# Changing a minibinder against a ParE-like toxin

The target is a ParE-like toxin domain protein from a bacterial type II toxin-antitoxin system.

Target sequence: MYELVIPRSVEKDIEKLPRQLQKIIANKHLESIKSDPHQSKFLRGKSRGLRKYTFSYRGTEYRIVYKVSETAKSAILIMVGSRENFYERLERRI

The starting design is a minibinder of 83 residues: NEEDRKPGDPPDEEVDAFIAALTRLVERRMETVGGKEGLRTFAIKSQEFEDDVVSPMSPARQRRVAARLDAAFEELERRAAAQ

This is the structural model for those sequences.
């Protein structure tokens, strides 16, 4: 079982979301990542080595980007957000 | 791989045309703005294409398109590094 590392920048990403969505992320989606961190698709370019987990909430697509540390047995979250301008925002975050 | 193509999905020719056009755009951008910015443009636009156009395709077709995009990106990386 992998541990999650949630940096302050990602906490702020989540805090901007509706309260009910915050609960769903914590109880369902973050647990899914913990239980199988290798499930998600790899990214390209500057984001090489990072993985993208995708889910829908009330018709809007959301994404969680993270990297896996095998040494630390952890999934380190990088960004959470909707699909709008996602890759441009991700490039600026990393 | 036409057997993997669903009604409404773009044919391989349209995918090929997109990759060629993006590659040409990025080559010009690498020459005029810089290698790093060109590579950034390719990564962003190719991943947007995957989300918007490729994602409804079969998993097998998605993997083949992704492999082509990765190969194109890696070639552009090699060119930028040779400068």
């Amino acid at each position: 079982m992998y541990e999650l590392v949630i940096p302050r920048s990602v906490e702020k990403d989540i805090e901007k979301l509706p309260r009910q969505l915050q609960k769903i992320i914590a109880n369902k989606h973050l647990e899914s990542i913990k239980s199988d961190p290798h499930q998600s698709k790899f990214l390209r370019g500057k984001s090489r080595g990072l993985r993208k987990y995708t889910f829908s909430y009330r018709g809007t697509e959301y994404r969680i980007v993270y990297k896996v540390s095998e040494t630390a047995k952890s999934a380190i979250l990088i960004m959470v957000g909707s699909r709008e301008n996602f890759y441009e925002r991700l490039e600026r975050r990393i | 791989n036409e057997e993997d193509r669903k009604p409404g999905d773009p044919p391989d020719e349209e995918v090929d045309a997109f990759i060629a056009a993006l590659t040409r755009l990025v080559e010009r951008r690498m020459e005029t703005v810089g290698g790093k910015e060109g590579l950034r443009t390719f990564a962003i636009k190719s991943q947007e294409f995957e989300d918007d156009v490729v994602s409804p395709m079969s998993p097998a077709r998605q993997r083949r398109v992704a492999a082509r995009l990765d190969a194109a990106f890696e070639e552009l990386e090699r060119r930028a590094a040779a400068q």

The site on the target combines basic residues (Arg44, Arg48, Lys52, Arg63, Arg83) with a helix bearing Tyr87, Leu90 and Glu91. The binder faces it with its second and third helices. All structures and outcomes here are computed, not measured in the lab.

## Arg40Asp/Ala43His

Is Arg40Asp/Ala43His an improvement over the starting design?

No, it is predicted to be a large step backward. Binder Arg40 originally rests against target Glu91, which binder Ala43 just grazes. Aspartate might relieve repulsion from target Arg92 only to repel Glu91 instead, but the variant cannot be placed reliably, so its contacts are unknown.

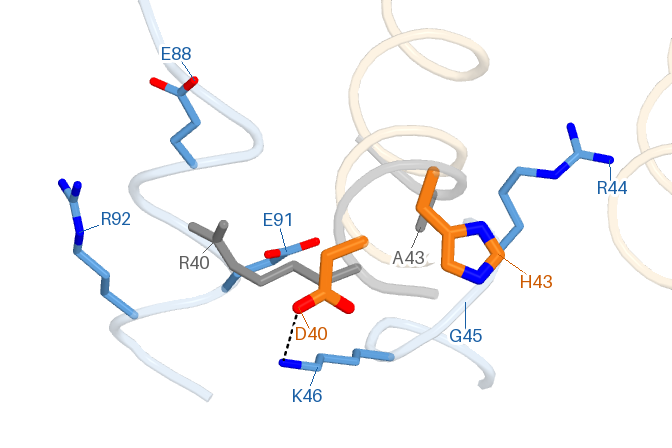
Arg40Asp/Ala43His near target Arg44, Glu91 and Arg92, with old side chains gray, new ones orange and target residues blue. In every panel, a dashed line is a polar contact in that particular model; the text counts only contacts that most of the models share.

## Asp52Arg/Phe73Ile

Would ordering Asp52Arg/Phe73Ile give me a better binder than I have now?

No, a far worse one is predicted, with no dependable placement. Binder Asp52 forms a salt bridge with target Arg83, and binder Phe73 lies against target Arg44 and Gly45. Reversing the charge and removing the ring could both hurt.

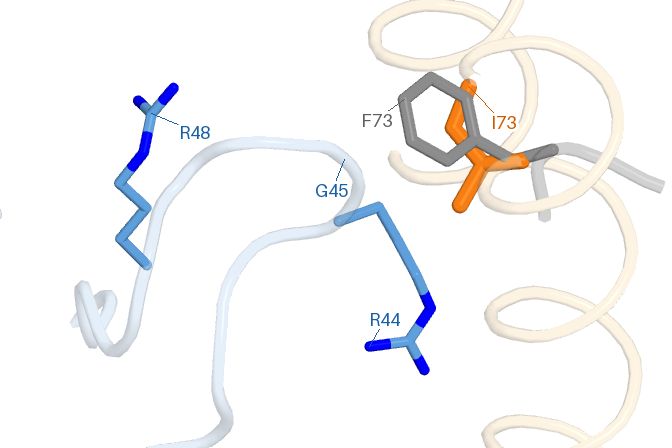
Phe73Ile beside target Arg44, Gly45 and Arg48.

## Arg40Lys/Glu50Trp

Could you check whether Arg40Lys/Glu50Trp gives the target a stronger partner?

It gives a roughly equivalent one in the prediction, so the starting design stays. The binder sits differently: its Lys40 meets target Asn27, and its Trp50 lies against target Arg58, replacing salt bridges to target Lys41 and Arg44. The new packing may offset the lost charge pairs.

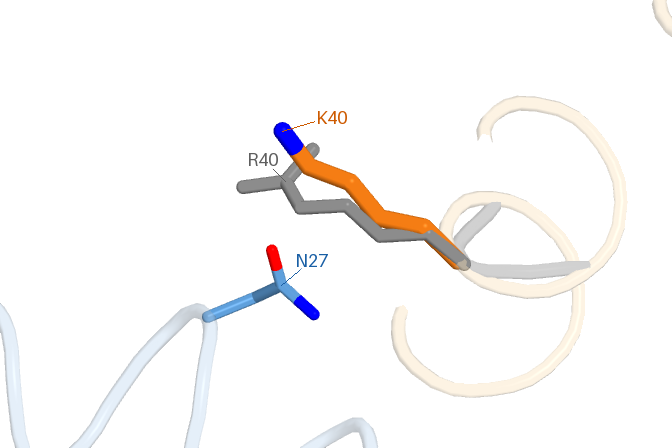
Arg40Lys near target Asn27, with the old binder laid onto the new pose.

## Ser46Lys/Phe73Tyr

What does Ser46Lys/Phe73Tyr do to affinity?

It sharply reduces predicted affinity and leaves the binder's position uncertain. Binder Ser46 hydrogen-bonds to target Arg44, so lysine would bring like charges together. Tyrosine's extra hydroxyl may also fit poorly against the same target loop.

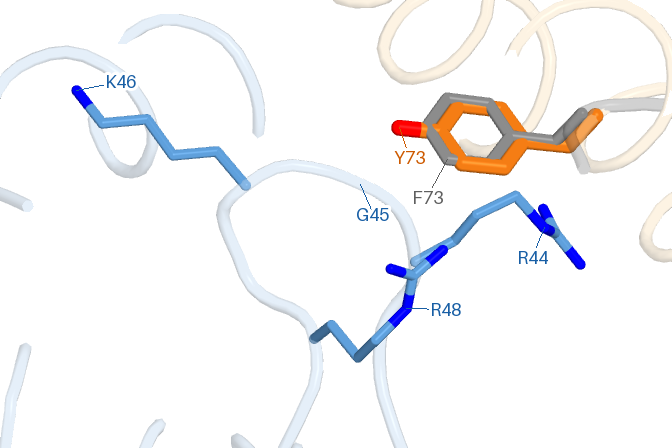
Phe73Tyr overlaid on the earlier pose, near target Arg44 and Gly45.

## Ile44Ala/Glu50Tyr

Does Ile44Ala/Glu50Tyr improve on the best design so far?

No, it is a large predicted setback, without a clear binding arrangement. Alanine probably cannot fill the space that binder Ile44 occupies against target Tyr87, Glu88 and Glu91. Tyrosine lacks the charge that pairs binder Glu50 with target Lys41 and Arg44.

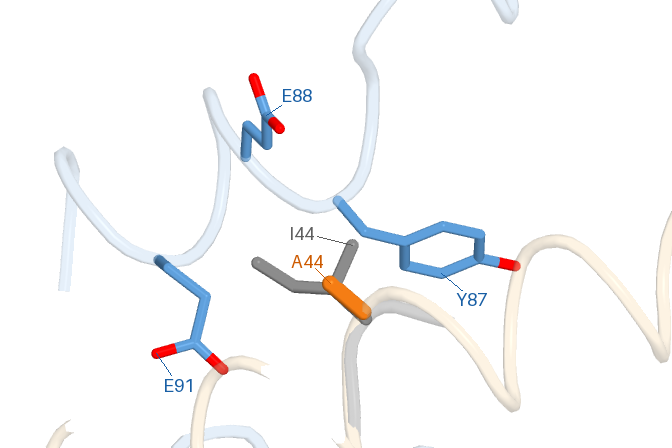
Ile44Ala overlaid on the earlier pose, near target Tyr87, Glu88 and Glu91.

## Ile44Leu/Glu77Arg

Would I get a better binder by ordering Ile44Leu/Glu77Arg?

No, a worse one is expected, and its contacts are uncertain. Leucine stays hydrophobic but presents a different shape to the target helix. Arginine replaces the acid that pairs with target Arg48, plausibly turning attraction into repulsion.

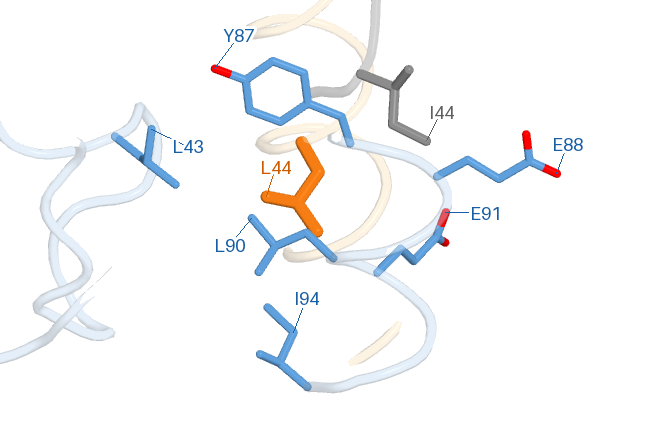
Ile44Leu among target Tyr87, Leu90, Glu91 and Ile94.

## Gln47Phe/Phe73Gln

Could you check whether Gln47Phe/Phe73Gln makes a stronger partner?

It makes a much weaker one in the prediction, with no settled placement. Binder Gln47 hydrogen-bonds to the backbone of target Arg44, which a phenylalanine side chain cannot do. Losing the binder's Phe73 ring may loosen the hold on that arginine further.

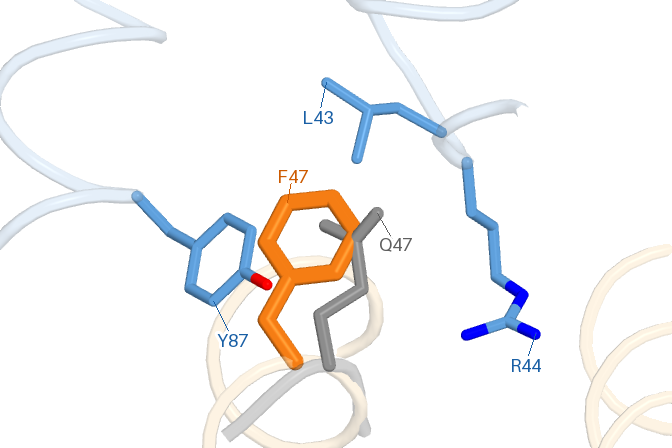
Gln47Phe overlaid on the earlier pose, near target Leu43, Arg44 and Tyr87.

## Glu50Ile/Glu77Asp

Excuse the basic question, but how does Glu50Ile/Glu77Asp affect affinity?

Computed affinity falls steeply, and no trustworthy arrangement emerges. Isoleucine cannot form salt bridges with target Lys41 and Arg44. Aspartate keeps its predecessor's charge but may be too short to reach target Arg48.

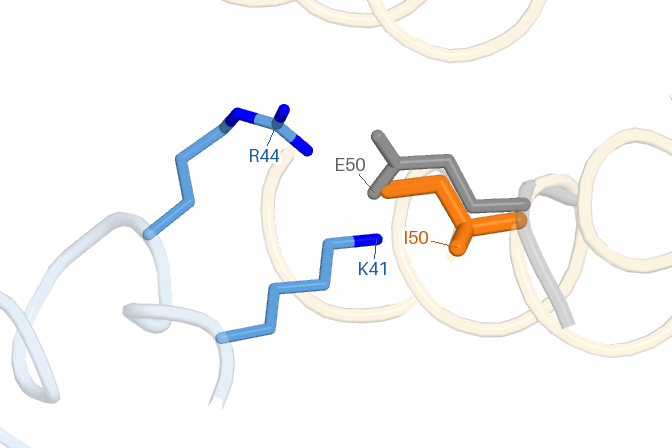
Glu50Ile overlaid on the earlier pose, near target Lys41 and Arg44.

## Gln47Phe/Leu69Glu

Is Gln47Phe/Leu69Glu an improvement for binding the target?

No, predicted binding is far worse, and the new contacts are unresolved. Phenylalanine again removes a hydrogen-bonding group. Binder Leu69 only brushes target Arg44, so a charge there might instead disturb the binder's own packing.

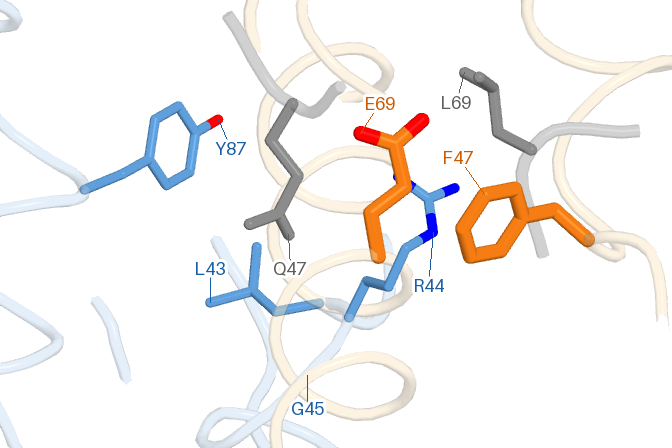
Gln47Phe/Leu69Glu overlaid on the earlier pose, near target Arg44 and Tyr87.

## Ser46Glu/Gln47Lys

Would ordering Ser46Glu/Gln47Lys get me a better binder?

No, the prediction is a much worse binder with no reliable position. Both original residues hydrogen-bond to target Arg44. Glutamate suits that arginine's charge but may crowd it, while lysine adds positive charge beside an already basic surface.

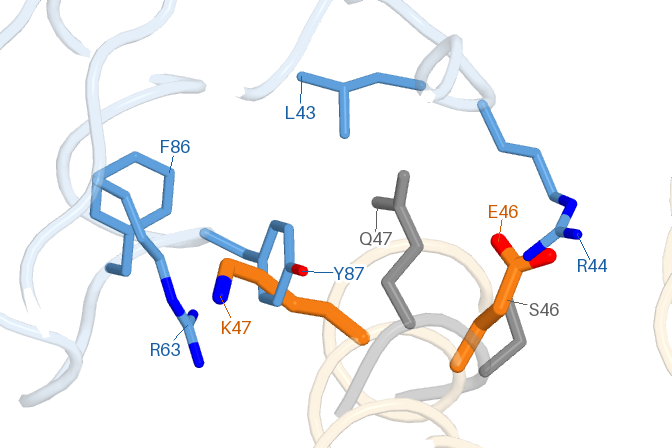
Ser46Glu/Gln47Lys overlaid on the earlier pose, near target Arg44, Arg63 and Tyr87.

## Arg40Tyr/Glu77Asp

If you have time, could you check whether Arg40Tyr/Glu77Asp is a stronger partner?

It is modelled as far weaker, and its placement is unclear. A rigid ring may fit poorly against target Glu91, and aspartate may fall short of target Arg48. Both trials containing Glu77Asp fare badly, but neither isolates it.

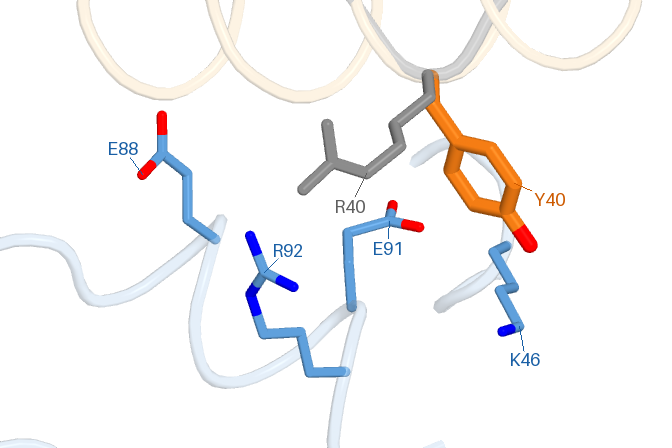
Arg40Tyr overlaid on the earlier pose, near target Glu91 and Arg92.

## Ala43Ile/Ala72Val

What happens to affinity with Ala43Ile/Ala72Val?

Predicted affinity rises greatly, and both changes carry forward in the best design so far. Their own contacts explain little: binder Ile43 only grazes target Arg44, Arg48 and Glu91, and binder position 72 has no steady target contact before or after.

Elsewhere, binder Phe42 and Leu69 settle against target Arg44, while salt bridges to target Lys41 and Lys52 disappear, as does binder Glu48's packing against target Tyr87. The larger hydrophobic side chains may adjust how the binder's helices sit together.

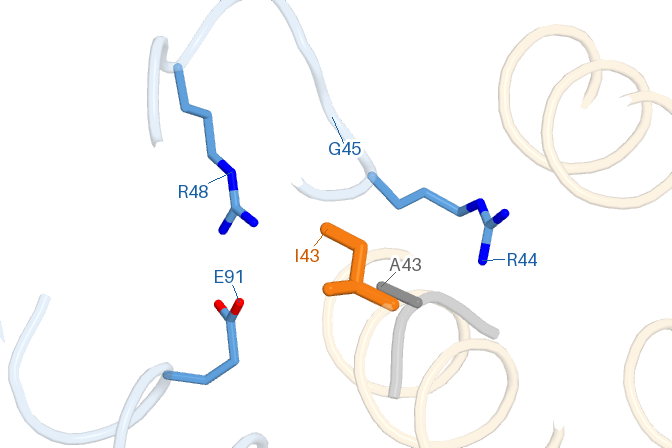
Ala43Ile near target Arg44, Arg48 and Glu91.

## Ile43Val/Gln47Met

Is Ile43Val/Gln47Met an improvement over the best design so far?

No, it is a large predicted step backward, with no dependable pose. Valine trims the binder's Ile43, perhaps loosening local packing. Methionine gives up the amide that hydrogen-bonds to the backbone of target Arg44.

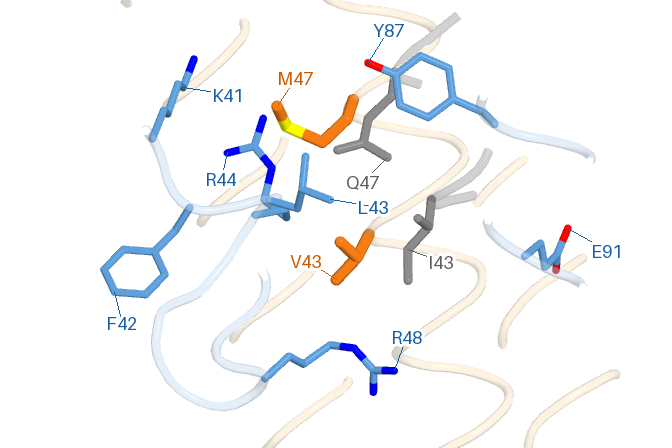
Ile43Val/Gln47Met near target Arg44, Arg48 and Tyr87.

## Ile43Glu/Asp51Gln

Would Ile43Glu/Asp51Gln be a better binder to order?

No, it is expected to be far worse, and its contacts cannot be assigned. Binder Asp51 pairs with target Arg63 and hydrogen-bonds to target Tyr87, and neutral glutamine cannot keep the salt bridge. Glutamate may also disrupt hydrophobic packing around binder position 43.

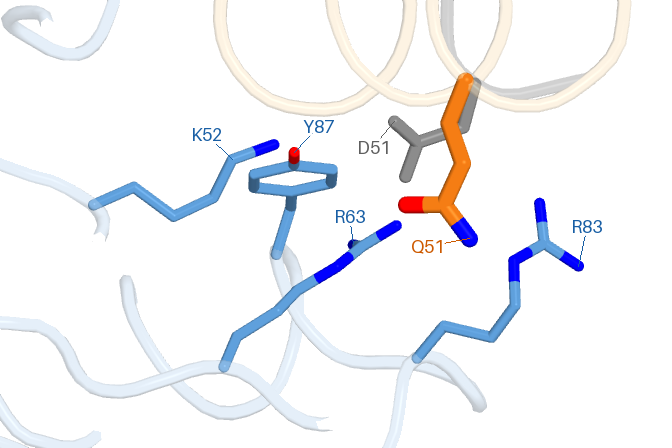
Asp51Gln overlaid on the earlier pose, near target Arg63 and Tyr87.

## Lys36Glu/Gln47Asp

Could you check whether Lys36Glu/Gln47Asp gives the target a stronger partner?

Yes, a stronger one is predicted, and both changes are kept. Binder Lys36 has no steady target contact, whereas Glu36 forms a salt bridge with target Arg48. Binder Asp47 trades glutamine's contacts with target Arg44 for a salt bridge to target Lys52 and a hydrogen bond to target Tyr87, and also rests against target Leu43.

Binder Arg40 moves from target Glu91 to Ile94, and binder Thr41 now hydrogen-bonds to that glutamate. Both new acids appear to suit the basic surface, though their separate effects are unknown.

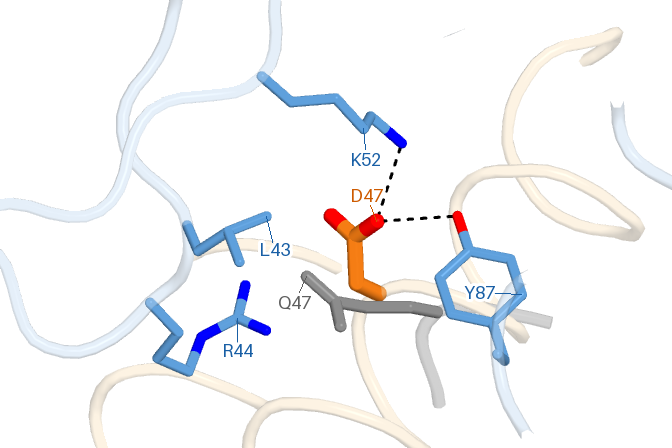
Gln47Asp among target Leu43, Arg44, Lys52 and Tyr87.

## Lys45Tyr/Glu48Phe

What does Lys45Tyr/Glu48Phe do to affinity?

It reduces predicted affinity, so neither change is kept. Binder Tyr45 reaches target Phe86 from a position that previously had no steady contact. Binder Phe48 lies against target Lys52, Arg63, Val65 and Phe86 but forfeits the salt bridge to target Arg83. The binder shifts, and its Arg40 and Thr41 lose their hydrogen bonds to target Ile94 and Glu91. The added packing apparently does not repay these losses.

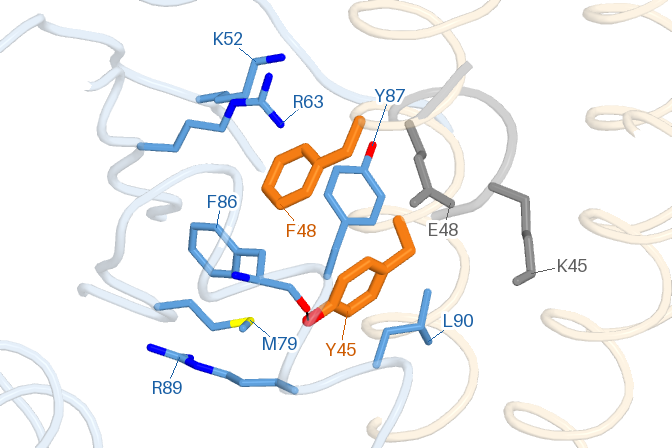
Lys45Tyr/Glu48Phe near target Lys52, Arg63, Phe86 and Leu90.

## The resulting design

The best design overall carries Lys36Glu/Ala43Ile/Gln47Asp/Ala72Val. It is predicted to bind far better than the start, with a confidently modelled interface.

Final sequence: NEEDRKPGDPPDEEVDAFIAALTRLVERRMETVGGEEGLRTFIIKSDEFEDDVVSPMSPARQRRVAARLDAVFEELERRAAAQ

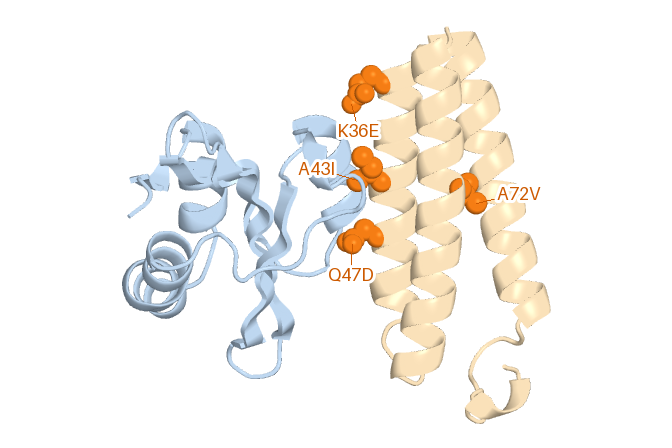
The final complex, with the target pale blue, the binder pale orange and side chains that differ from the start as orange spheres.

## What does this target want from a binder?

The predictions favor acids facing the target's basic residues: binder Glu36 for Arg48, Asp47 for Lys52, Asp51 for Arg63, and Glu48 and Asp52 for Arg83. Target Arg44 is a hub, held by binder Ser46, Glu50 and Asp70 and flanked by the binder's hydrophobic Phe42, Leu69 and Phe73.

Along the target helix, the favored design packs binder Ile44 against Tyr87 and Leu90, with hydrogen bonds from binder Asp47 and Asp51 to Tyr87. The predictions also favor the binder's hydrophobic Ile43 and Val72, introduced together.

They disfavor variants that put positive charge at binder positions 46, 47, 52 or 77, nonpolar residues at 47, or smaller side chains at 43, 44 or 73. Trading salt bridges for aromatic packing brings no predicted gain. Because every trial pairs two changes, these preferences at single positions remain inferences.